# Mutating a minibinder against a SpoU-type methyltransferase

The target is a SpoU-type tRNA/rRNA methyltransferase domain protein from the Bacteroidota/Chlorobiota group: MKQLDSRHIPRVAPEDLAQVQRHPVCLVVENVRSAFNVGSMLRSADALRLDHVYLTGFSPPGDHRGVNKAALGAQDAVPWSHTRDTIDVLGSLKQRGYTLAAVEITDSPTDARRLPRADFPLALVVGNEVSGVDPKSLELCDLALELPQFGMKHSLNVAVAMGVVGYDVVRRWLELEPQSTAR

The starting binder has 69 residues: DDDDDDELINAFFEGFDDAEWDKFFGPLLASGDDTYTQKISKFFDEIEDALDASDGDVDKARALIRALR

The site spans the target's loop residues R33, S34, G57, F58, P60, P61, H64 and R84, strand residue H82, and helix residues F36, R65, G66 and K69. Binder helix 1 lies by the target's F36, helix 2 by R33 and F58, and helix 3 runs from H82 toward R65. All structures and binding effects here are computed, not measured. Each candidate mutates the best design so far and is compared with it.

## 1. F13R/S41M/F44K

F13R/S41M/F44K is predicted to destabilize the complex severely. No reliable binding pose emerges, so the new contacts are unknown. The binder's F13 and F44 both rest against the target's R33, and putting positive charges there plausibly causes repulsion. S41M, beside the target's H64, may also contribute.

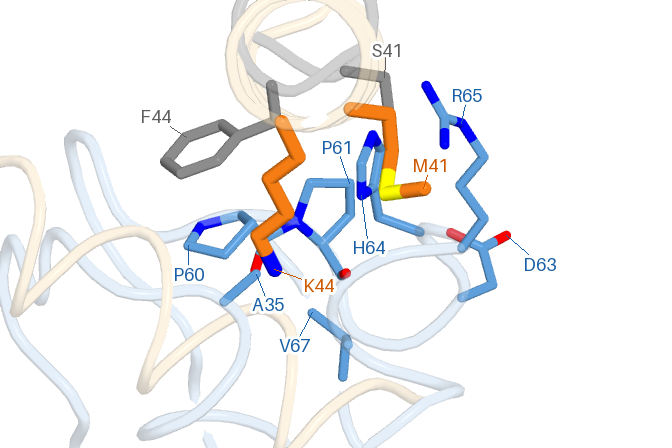
F44K and S41M laid onto the earlier pose near target P60, P61 and H64, with old side chains gray, new ones orange and target residues blue. Throughout, dashed lines are the polar contacts of just the one model drawn; the text follows the consensus of the predictions, so the two can differ.

## 2. F16W/L29Y/I40H

With F16W/L29Y/I40H, the prediction is a much less stable complex, again without a trustworthy pose. Originally the binder's F16 backbone hydrogen-bonds to target R33, while L29 and I40 touch target F58 and H82, respectively. Added bulk or polarity may spoil that fit, but no single mutation can be blamed.

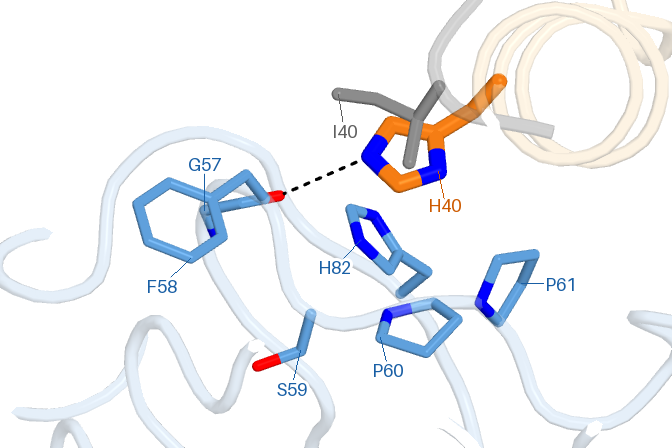
I40H near target F58, P60, P61 and H82.

## 3. F16V/W21F/E48M

F16V/W21F/E48M is predicted to destabilize the complex. The binder's F21 keeps target R33 and adds F58, but R33 loses its backbone hydrogen bonds with binder positions 13 and 16 and its salt bridge with D18. Neutral M48 still touches target R65 and G66 but gives up the K69 salt bridge. These polar losses may outweigh the extra packing.

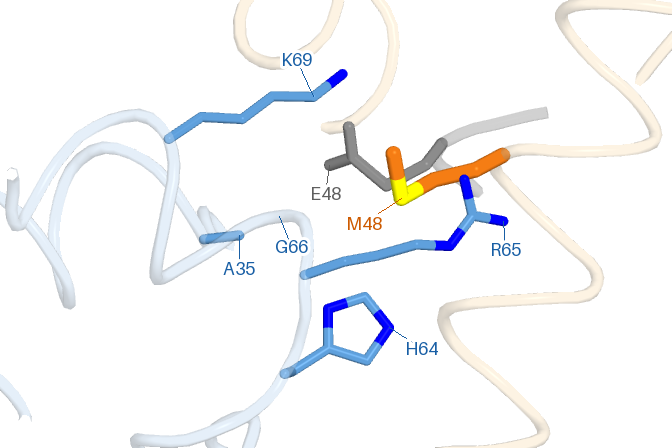
E48M near target R65, G66 and K69.

## 4. Y36F/S41H

Y36F/S41H leaves predicted stability about the same, so neither mutation is kept. Without its hydroxyl, binder residue 36 loses a hydrogen bond to the target's G57 backbone, though the ring stays against G57, H82 and R84 and adds F58. The binder's H41 gains packing with target P61 and H64, while its D33 trades the R84 salt bridge for a backbone hydrogen bond. Gains and losses may cancel.

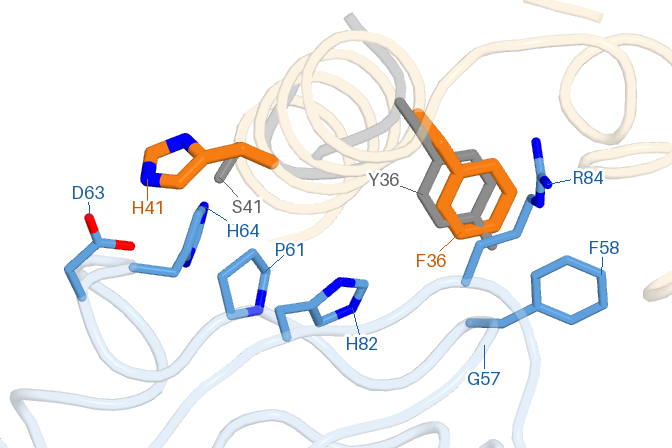
Y36F and S41H near target G57, F58, P61, H64, H82 and R84.

## 5. D45P/E48Q

A large predicted destabilization follows D45P/E48Q, and the binder has no dependable pose. The pair removes the acids that form salt bridges with target R65 and K69, along with D45's side-chain hydrogen bond to target H64. Proline also lacks a backbone NH and may distort helix 3.

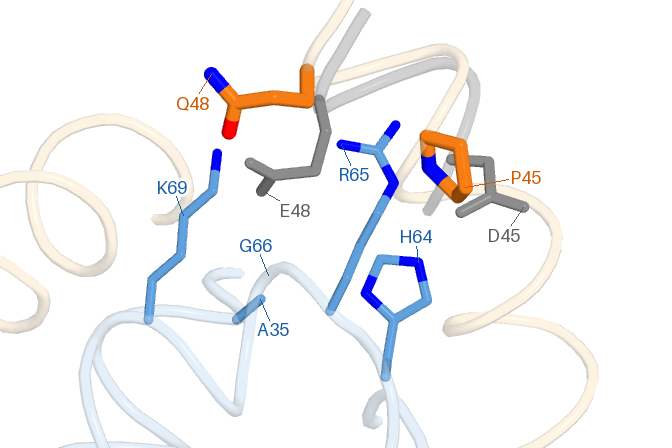
D45P and E48Q laid onto the earlier pose near target H64, R65 and K69.

## 6. L29F/F44Y

L29F/F44Y makes no appreciable difference to predicted stability and is set aside. The binder's F29 extends from target F58 to G57 and R84. Y44 retains the old ring's contacts with target R33, P60 and H64 and adds a hydrogen bond to the F58 backbone. The binder's F13 and F16 lose their backbone bonds to R33, perhaps offsetting the gains.

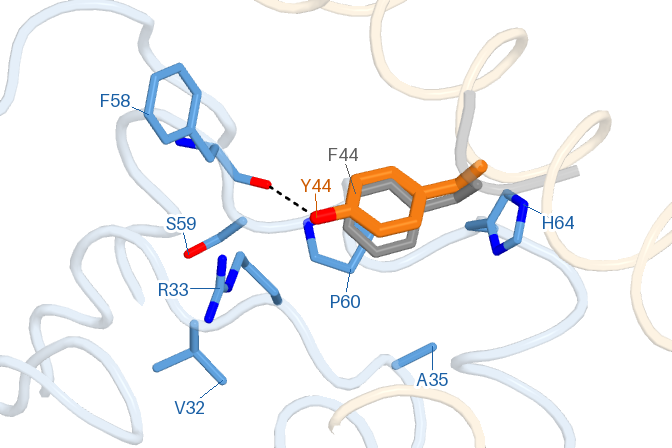
F44Y near target R33, F58, P60 and H64.

## 7. I9E/Y36F/K42E

I9E/Y36F/K42E is predicted to stabilize the complex and becomes the best design so far. Where the binder's I9 simply leaned on target F36, E9 hydrogen-bonds to S34 and the F36 backbone. The binder's own F36 keeps its packing without the G57 hydrogen bond. Residue 42 makes no lasting contact either way, though an acid may suit this basic site.

The gain comes despite target R33 losing its polar links to binder F13, F16 and D18. E9 is a plausible contributor, but its effect is not isolated.

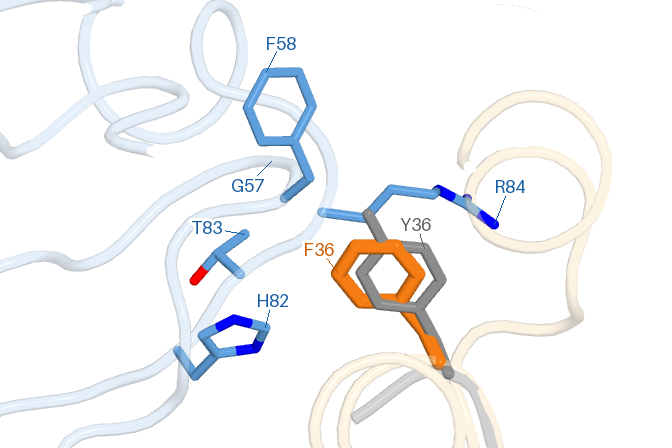
Binder Y36F near target G57, H82 and R84.

## 8. F36W/E48N

For F36W/E48N, the complex is predicted to be destabilized. The binder's W36 hydrogen-bonds to the target's G57 backbone but no longer touches H82. Shorter, neutral N48 keeps target R65 while losing G66 and the K69 salt bridge. A new bridge from binder D5 to K69 and restored backbone bonds to R33 apparently fail to compensate.

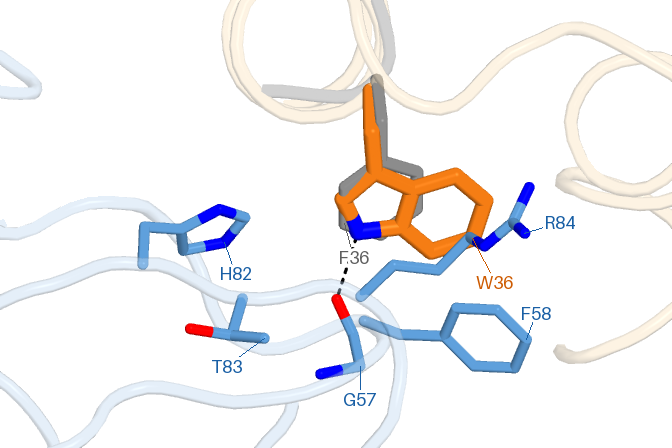
Binder F36W near target G57, H82 and R84.

## 9. D6R/W21F

D6R/W21F is predicted to stabilize the complex, and both mutations are carried forward. Binder residue 6 still touches target F36, and residue 21 still touches R33, so the contacts do not explain the gain. Arginine could sit better against an aromatic ring than aspartate, but that is conjecture. W21F also appeared in candidate 3, whose setback may therefore stem from its other mutations.

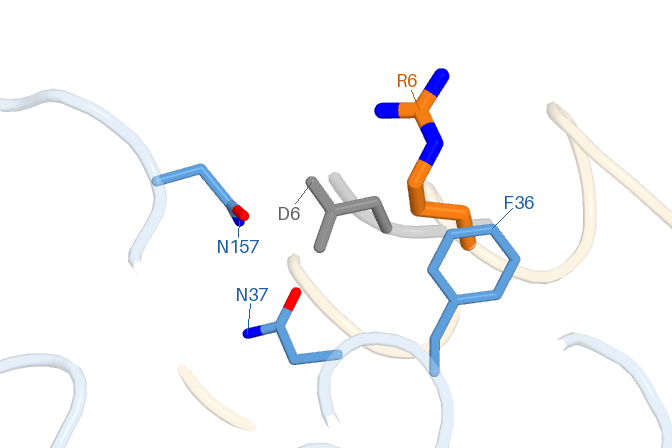
D6R near target F36, N37 and N157.

## 10. F25I/F44Y/E48F

Predicted stability is essentially unchanged by F25I/F44Y/E48F, which is not adopted. The binder's I25 preserves contact with target F58, and Y44 hydrogen-bonds to the backbones of R33 and F58. F48 exchanges target R65 and K69 for A35 and H64, while binder D5 picks up K69 and D18 regains R33. The E48 salt bridge thus seems dispensable when enough other contacts form.

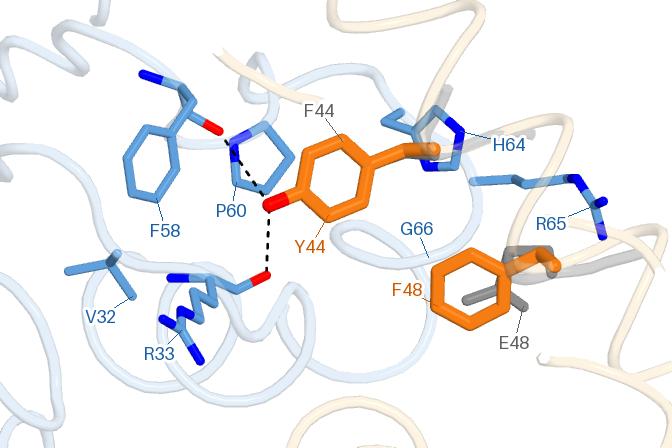
F44Y and E48F near target R33, F58, P60, H64 and G66.

## 11. F21Y/F44M/E48Q

F21Y/F44M/E48Q is predicted to destabilize the complex sharply. The binder's Y21 stays against target R33, but M44 loses that contact, retaining P60 and H64. Q48 only grazes target R65 and has no salt bridge to K69. With binder I40 also leaving target H82, helix 3 appears less well seated.

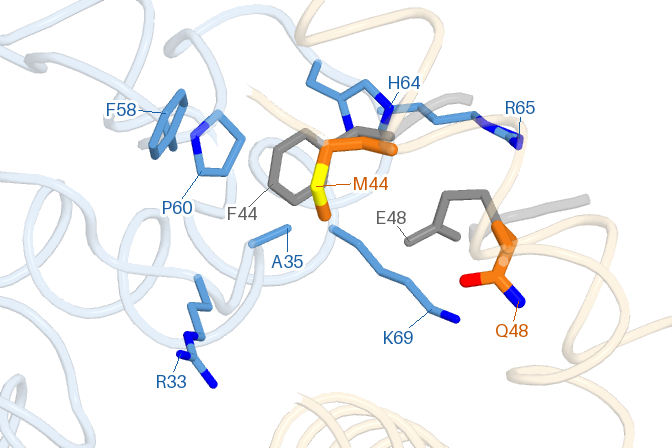
F44M and E48Q near target R33, P60, H64, R65 and K69.

## 12. G32Y/S41L

G32Y/S41L brings a large predicted loss of stability. The binder's Y32 makes fuller contact with target R84 than glycine did, while L41 touches P61 and H64 but loses the backbone hydrogen bond to H64. Binder E48 also leaves target G66. These changes hardly explain so large a drop, and since histidine was tolerated at 41, size alone is an unlikely cause. The binder's loop may need glycine's flexibility.

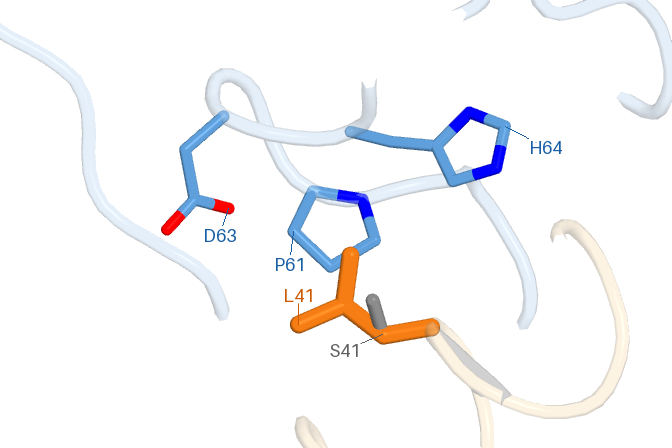
S41L near target P61, D63 and H64.

## 13. D33Y/E48L

D33Y/E48L is expected to destabilize the complex markedly. The binder's Y33 still touches target R84 and removes an acid close to target D85, but sacrifices the R84 salt bridge. L48 contacts target H64 and R65 without the K69 bridge. Losing charge pairs at both ends of this stretch probably matters, even though binder D5 takes up K69.

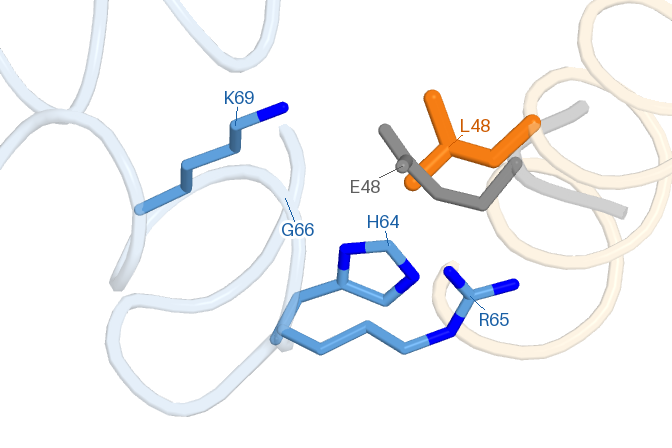
E48L near target H64, R65, G66 and K69.

## 14. E9M/F25R

The complex is predicted to be strongly destabilized by E9M/F25R. The binder's M9 still touches target S34 but loses glutamate's hydrogen bonds to S34 and the A35 and F36 backbones. R25 remains against target F58, placing a charge where phenylalanine and isoleucine were accommodated. Either change could be costly.

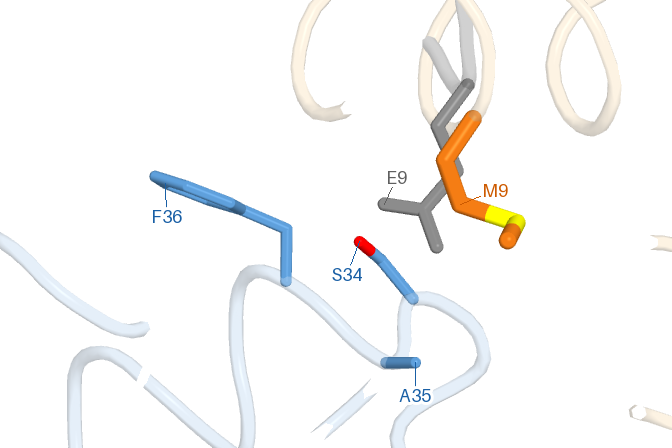
E9M near target S34, A35 and F36.

## 15. D18E/F44Y

D18E/F44Y is predicted to stabilize the complex and is kept. The binder's Y44 preserves packing with target R33, P60 and H64 while hydrogen-bonding to the R33 and F58 backbones. E18 just brushes target V130, whereas D18 had no persistent contact. The hydroxyl is the likelier contributor, but candidates 6 and 10 also contained F44Y without a net gain, so context seems to matter.

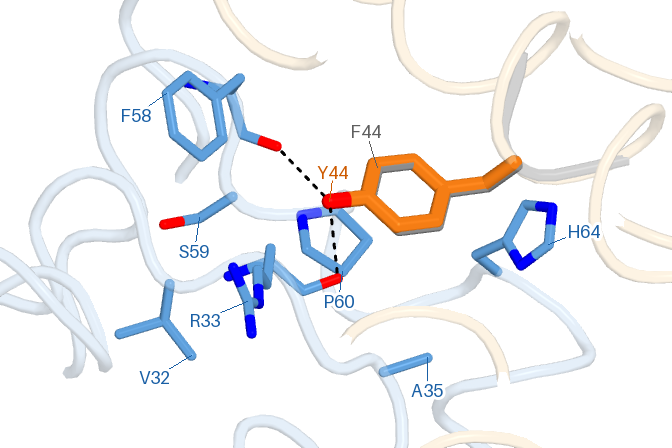
F44Y near target R33, F58, P60 and H64.

## The best design and what this target favors

Candidate 15 is the best overall, combining D6R/I9E/D18E/W21F/Y36F/K42E/F44Y. It has a confidently modelled interface and is predicted to form a far more stable complex than the starting binder: DDDDDRELENAFFEGFDEAEFDKFFGPLLASGDDTFTQKISEFYDEIEDALDASDGDVDKARALIRALR

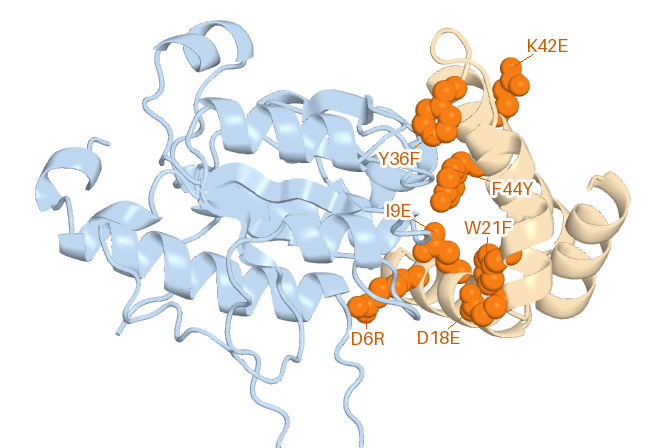
The final complex, with the target pale blue, the binder pale orange and side chains that differ from the start as orange spheres.

Because mutations came in groups, individual preferences are inferences. The predictions favor a nonpolar center: binder F13 and F21 against target R33, F25 and L29 against F58, and F36 and I40 around H82. They also favor hydrogen bonds to exposed target backbone, from glutamate at binder position 9 and tyrosine at 44, with T37 and S41 retained beside target H82 and H64.

Around that center, the predictions favor binder acids facing target bases: D33 with R84, D45 and D49 with R65, and E48 with K69. No candidate replacing E48 improves on the design it came from. They argue against positive charges at binder positions 13, 25 and 44, proline within helix 3, loss of the ring at 44, and bulky replacements for G32 and D33.